The target is a DUF3095 family protein from Mesorhizobium. Its binding site spans a helical face and a neighbouring group of strands and loops, with hydrophobic patches lying among charged side chains.

Target sequence: MLLALDDAISTAVLAGRGADAEIFGVIDLTSKNEAGIGAITLGRAIQFVANASVLGYDVRGAMVLYGEPGTPSLRVWDCEHLWAQYGGALLQP

The starting design is a minibinder of 63 residues: MSALDLIFDLLNAAPAAPASVRRIIRRLFDRFITPRGAFGSPPRSRWGRRYLRLRRRRRRRAR

Backbone model:
Amino acid sequence: MLLALDDAISTAVLAGRGADAEIFGVIDLTSKNEAGIGAITLGRAIQFVANASVLGYDVRGAMVLYGEPGTPSLRVWDCEHLWAQYGGALLQP
Amino acid sequence: MSALDLIFDLLNAAPAAPASVRRIIRRLFDRFITPRGAFGSPPRSRWGRRYLRLRRRRRRRAR
Repeated sequence: MLLALDDAISTAVLAGRGADAEIFGVIDLTSKNEAGIGAITLGRAIQFVANASVLGYDVRGAMVLYGEPGTPSLRVWDCEHLWAQYGGALLQP
Repeated sequence: MSALDLIFDLLNAAPAAPASVRRIIRRLFDRFITPRGAFGSPPRSRWGRRYLRLRRRRRRRAR
């Protein structure tokens, strides 16, 4: 069971779903290298972090960063909540 | 539709897919996964230094 995110954060993420974001801290369980993805939208970053474990990526230490300094980062549980709450709406332009 | 958008759309199908199909989807994503926050100097990205600071803070708190 996932807990709901703060409404202000959820609303800002949905509004900014098309903005640039970057994923850090993804671990390939085979190579154990720390990696990520840049030059993607915030919505796609959330989609990836929420779902990539089914492909064998270790996302437990992952962070999604976006926005201006001071913007809260998103961890795995944040992305799972947002994906459960909004789903494909995060992917719409 | 970009090739990246197409690959990300396959991620939605991955939970229900057979393991062989998930491996194919994984190989497609491996083309876009790059070192970020790995050993050595941080990557030159818009958020790379911020990530490294956040990662260091969390590791100290976990100890």

All structures and binding outcomes described here are computed rather than measured. At the start, binder helices 1 and 2 lie against target R44, Q47, F48, L55 and Y57. The loop that follows runs beside target A35 to I37, and helix 3 covers target F24, M63 and L65. Each new design is made from the best so far, called the working design, and compared with it. Mutations always refer to the binder.

The predicted effect of A3E/I33M is improved target engagement relative to the starting design. Position 3, in helix 1, makes no lasting contact with either side chain. In the loop, methionine keeps isoleucine's contacts with target A35, I37 and Y57 and adds V26 and G36. Its longer, flexible chain may fit this surface better, although the two mutations are not tested separately. Both enter the working design.

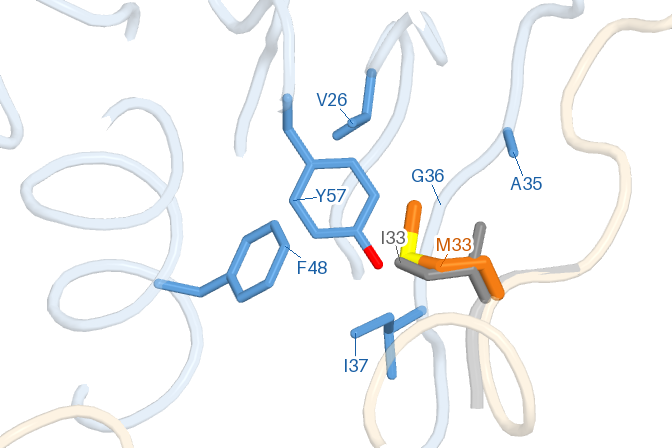
I33M beside target V26, A35, I37 and Y57, with the old side chain gray, the new one orange and target residues blue. Only one of the repeated predictions is pictured each time, with dashes for its possible hydrogen bonds; the text counts only contacts that most of the models share.

After R26K, the modelled interface is about as stable as before. In helix 2, lysine preserves the salt bridge to target D28 and the packing against L55 and Y57. It gives up arginine's hydrogen bonds to the target backbone at L55 and G56, which therefore seem dispensable. The working design is unchanged.

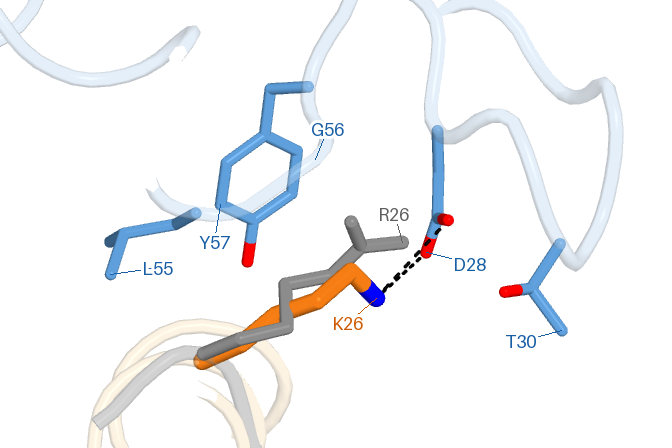
R26K near target D28, L55, G56 and Y57.

The F29L/M33W variant shows much poorer predicted binding. F29 in helix 2 rests against target I37, F48, L55 and Y57, whereas the smaller leucine only grazes this patch. Tryptophan in the loop keeps methionine's partners and adds target F48 and a hydrogen bond to Y57. Those additions may fail to offset the lost packing, or the bulky ring may itself be costly.

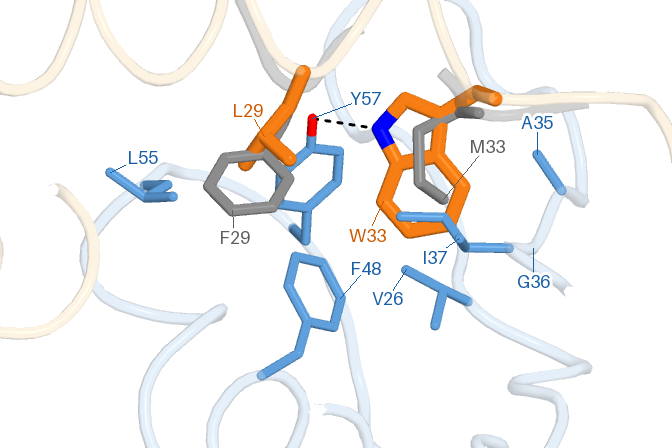
F29L and M33W among target V26, I37, F48, L55 and Y57.

Once F8D/F32N is made, the binder is expected to grip the target far more loosely than the working design does. F8 in helix 1 had contacted target I37, I40, R44 and F48, while F32 in helix 2 skimmed G36 and I37. The variant cannot be placed reliably, so its contacts are unknown. Replacing two hydrophobic rings with small polar groups could harm the interface, the binder's fold or both.

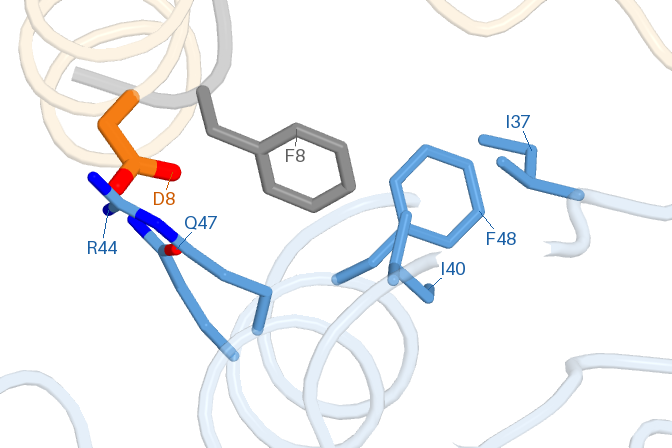
F8D, laid onto the earlier design's pose, near target I37, I40, R44 and F48.

With R36K/Y51N, predicted target engagement is reduced. Lysine in the loop retains the salt bridge to target E22 and much of arginine's packing. In helix 3, tyrosine had covered target F24, E34 and M63 and hydrogen-bonded to E34, but asparagine makes no persistent contact. The missing ring is the likelier cause, though neither mutation is isolated.

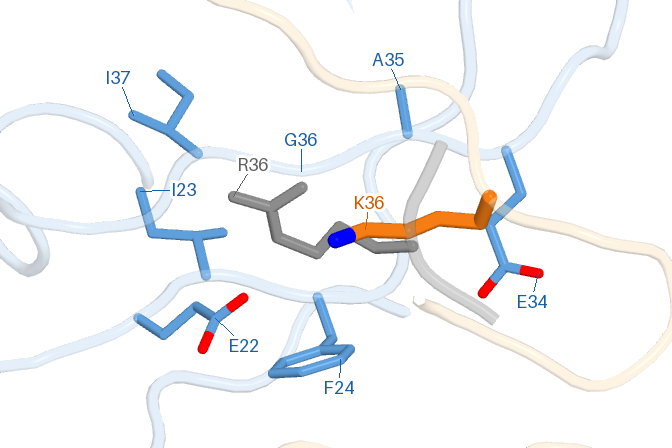
R36K beside target E22, F24, A35 and G36.

The interface after F8L is predicted to be about as stable as before. Leucine in helix 1 still meets target R44 and F48, and leans on Q47 in place of I37 and I40. A nonpolar side chain without a ring thus appears sufficient here. The working design keeps F8.

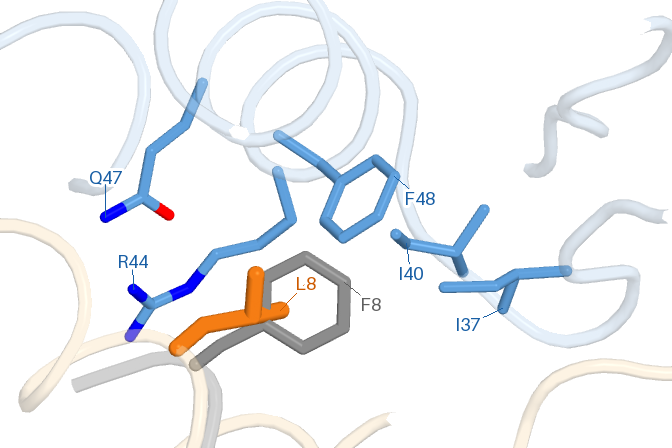
F8L among target I37, I40, R44, Q47 and F48.

The R26L/G37I variant shows poorer computed binding. Leucine in helix 2 maintains packing with target L55 and Y57 but cannot form the salt bridge to D28. Binder position 37, in the loop, only brushes target E34 before and after. Since lysine is tolerated at position 26, the lost charge is a reasonable explanation, although replacing a flexible glycine could also strain the loop.

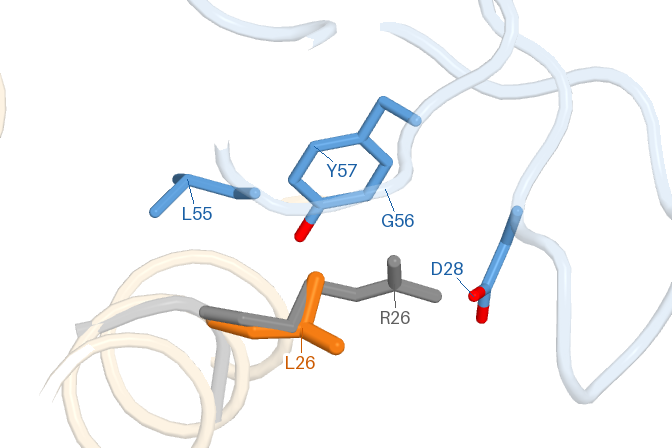
R26L near target D28, L55, G56 and Y57.

With F8L/W47Y in place, the binder is expected to hold the target about as tightly as the working design does. L8 behaves as it does alone. In helix 3, tyrosine preserves tryptophan's contacts with target A21, E22, F24, L65 and Y66 and its hydrogen bond to the G67 backbone, and it also hydrogen-bonds to D20. Another large aromatic donor seems able to serve here. Neither mutation is carried forward.

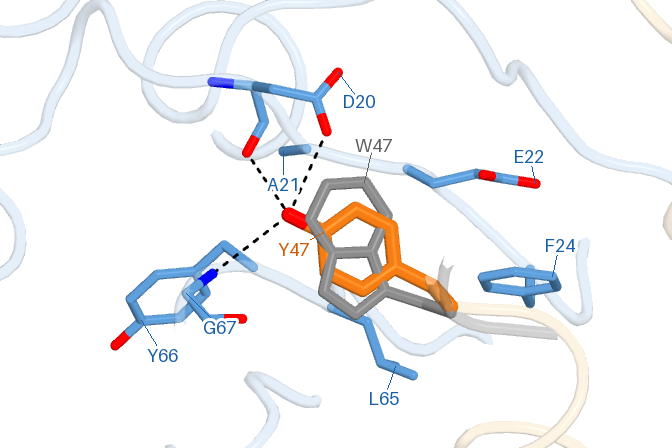
W47Y among target D20, E22, F24, L65 and G67.

The computed effect of R36E/R58K is greatly reduced target engagement. Loop residue R36 had paired with target E22 and lain across F24 and A35 to I37, while R58 in helix 3 had reached target G61, M63 and R75. Neither replacement holds a steady contact, and the binder shifts on the target. Repulsion between the new glutamate and acidic target residues E22 and E34 may contribute.

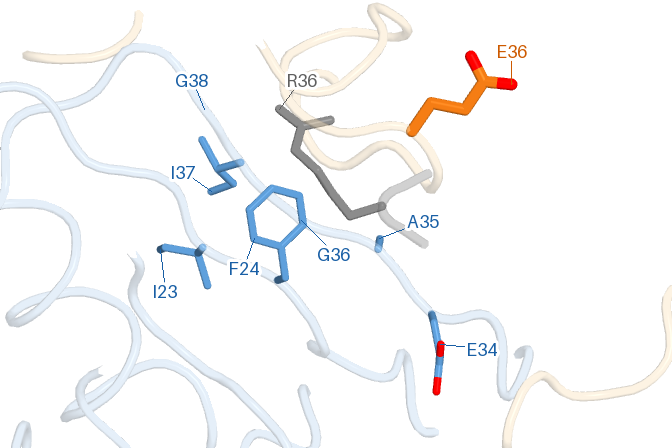
R36E near target F24, E34, A35 and I37.

After R26K/R36Y, the modelled interface is more stable. K26 again keeps the salt bridge to target D28. Tyrosine in the loop gives up the bridge to target E22, but hydrogen-bonds to the G25 backbone and lies along E34, A35 and G36. Binder P42 also gains contact with target F24. Because R26K alone changes little, the tyrosine probably supplies the gain. Both mutations join the working design.

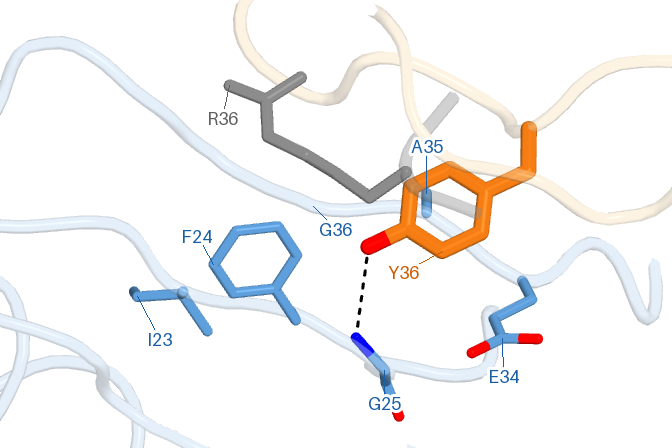
R36Y near target F24, G25, E34 and A35, with the old binder laid onto the new pose.

The N12S/G48V variant shows much poorer predicted binding. Serine in helix 1 retains asparagine's hydrogen bond to target Q47. In helix 3, valine presses against target F24, which glycine scarcely reached, and binder P42 loses its contact with that ring. The direct contacts do not explain so large a loss, though valine may crowd the packing around target F24.

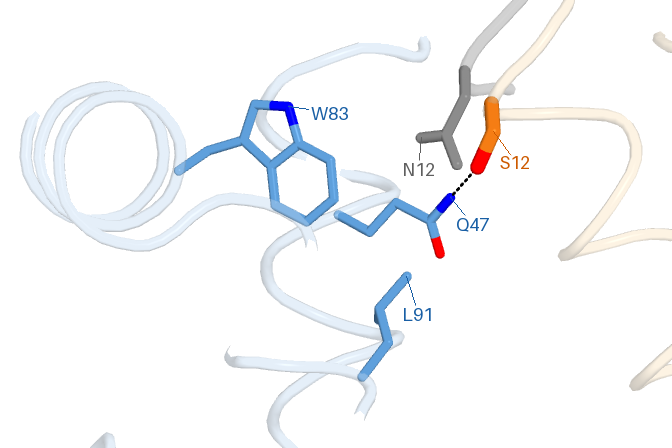
N12S beside target Q47, W83 and L91.

Once D5G is made, the binder is predicted to grip about as tightly as the working design. Glycine removes a salt bridge from helix 1 to target R44, while binder L4 gains contact with target I40. The bridge appears to contribute little, perhaps because binder D9 can pair with the same arginine. The working design keeps D5.

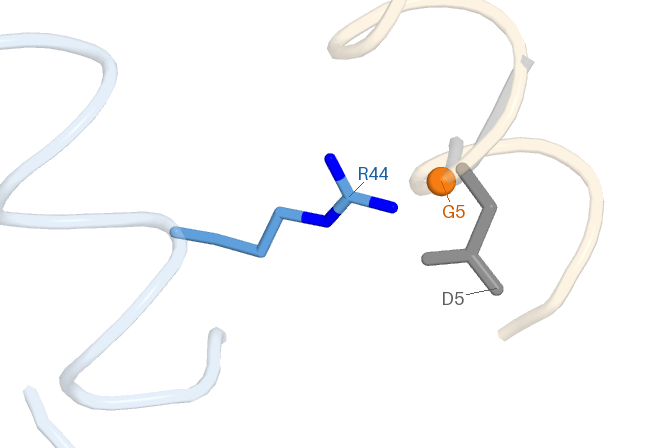
D5G beside target R44.

For P15V, predicted target engagement is comparable to that of the working design. Proline in helix 1 lightly touches target N51 and V54, and valine settles more closely against N51. This modest contact seems to offer no net advantage, and the mutation is not kept.

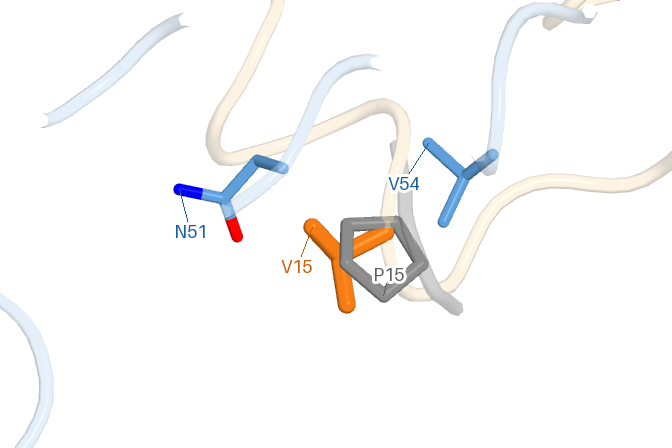
P15V near target N51 and V54.

The interface after I25A/R50G is predicted to be far less stable. Alanine in helix 2 still touches target L55, though it offers less hydrophobic surface. In helix 3, glycine loses arginine's hydrogen bonds to the target backbone at Y66 and E68 and most of its contact with L65. Glycine also tends to destabilize helices, so poorer packing and a weaker fold may both contribute.

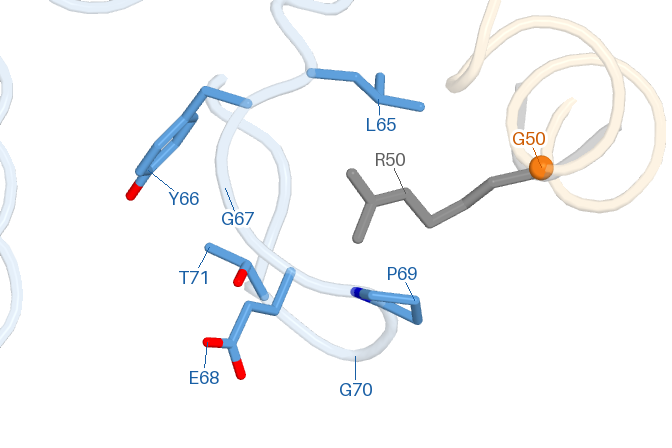
R50G beside target L65, Y66, G67 and E68.

The L54F/R58L variant shows essentially unchanged computed binding. In helix 3, phenylalanine keeps contact with target M63 and trades L65 for R75. Leucine at position 58 loses the hydrogen bond to the target G61 backbone but also removes a positive charge near R75. These gains and losses may cancel, and the working design stays as it is.

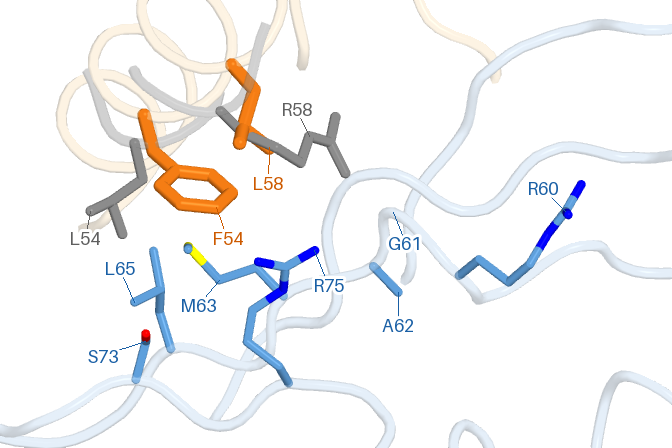
L54F and R58L among target G61, M63, L65 and R75.

With W47H/L54A in place, the binder is expected to hold the target far more loosely. Both mutations shrink side chains in helix 3. Histidine loses tryptophan's contacts with target D20 and A21 and the hydrogen bond to G67, while alanine reaches target M63 but no longer L65. Thinner coverage of this surface probably explains the loss, which cannot be assigned to either mutation alone.

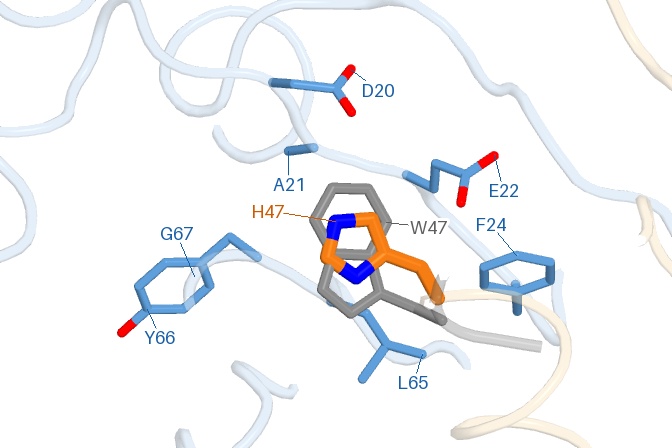
W47H among target D20, A21, F24, L65 and G67.

The predicted effect of Y36D/W47H is a large reduction in target engagement. Aspartate in the loop keeps none of tyrosine's contacts with target G25 and E34 to G36, and brings negative charge to an acidic region. Histidine in helix 3 now retains only target L65 and Y66. Two neighbouring anchors appear to weaken together.

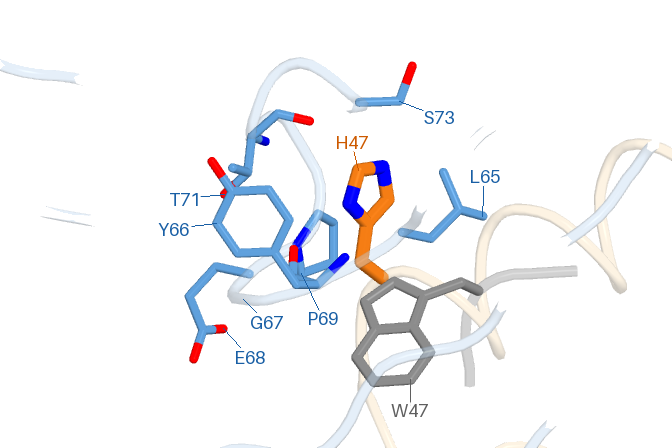
W47H near target L65, Y66, G67 and E68.

After T34P, the modelled interface is more stable. Proline loses threonine's backbone hydrogen bond to target G36 and only skims E34 and A35, so its own contacts do not explain the gain. Elsewhere, binder F8, F29 and M33 gain contact with target I40, I37 and F48, respectively. Proline restricts the backbone and may hold the loop in a shape that favors this packing. The mutation enters the working design.

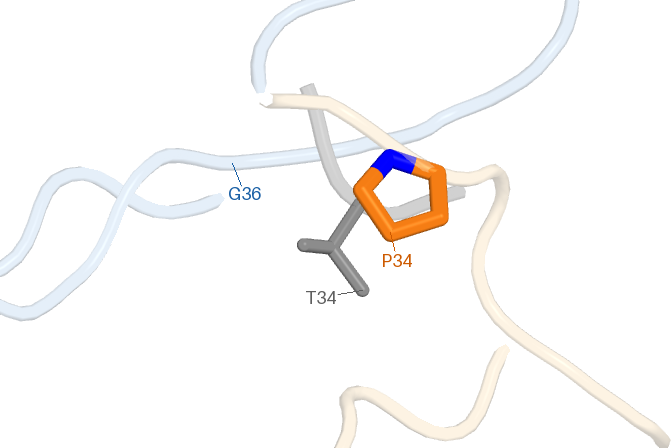
T34P beside target G36.

The Y36T/W47F variant shows much poorer predicted binding. Threonine keeps the loop's backbone hydrogen bond with target E34 but loses tyrosine's packing and its bond to G25. Phenylalanine in helix 3 covers the same residues as tryptophan, yet cannot donate a hydrogen bond to target G67. The result suggests that these bonds from side chain to backbone matter, although the lost packing could also be responsible.

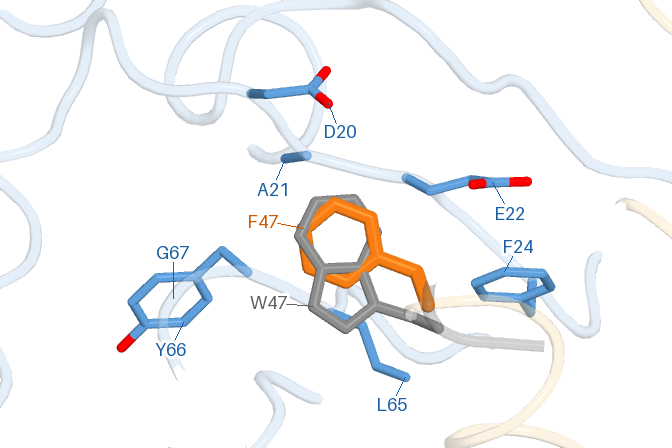
W47F among target D20, E22, F24, L65 and G67.

The best design overall carries A3E/R26K/I33M/T34P/R36Y. It is predicted to bind far better than the starting design, and its interface is modelled with confidence.

Final sequence: MSELDLIFDLLNAAPAAPASVRRIIKRLFDRFMPPYGAFGSPPRSRWGRRYLRLRRRRRRRAR

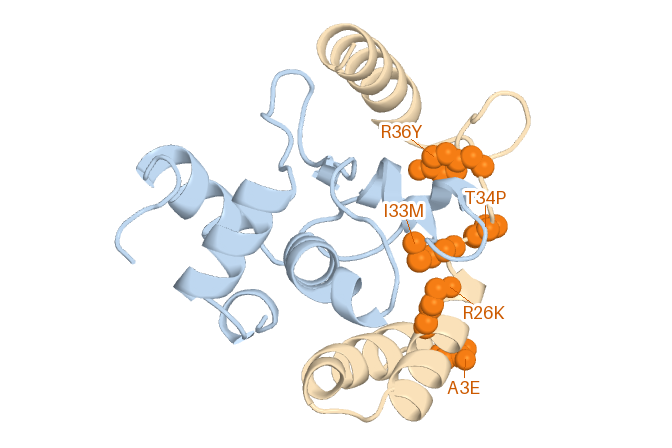
The final complex, with the target pale blue, the binder pale orange and side chains that differ from the start shown as orange spheres.

The predictions favor a binder that covers two hydrophobic regions of this target. The first, around target I37, F48, L55 and Y57, takes nonpolar side chains at binder positions 8, 11, 25, 29 and 33. Phenylalanine or leucine serves at 8, and the best design has phenylalanine at 29 and methionine at 33. At the edge of this region, either arginine or lysine at 26 supplies a positive charge for target D28.

The second region, around target F24, M63 and L65, is held by binder positions 47, 50, 51 and 54 together with the loop. Here the predictions favor large aromatic side chains that also donate hydrogen bonds: tyrosine at 36, tryptophan or tyrosine at 47, and tyrosine at 51. Proline is favored at 34, possibly for the shape it gives the loop, while positions 5 and 15 tolerate the mutations tried.

The changes to avoid are inferred from paired mutations, so each is less certain on its own. They include acidic residues at binder positions 8 and 36, loss of the positive charge at 26, and added bulk at the glycines in positions 37 and 48. The predictions also disfavor designs that trim the side chains at 25, 29, 50, 51 or 54, or that give up the hydrogen bonds from the rings at 36 and 47 to the target backbone.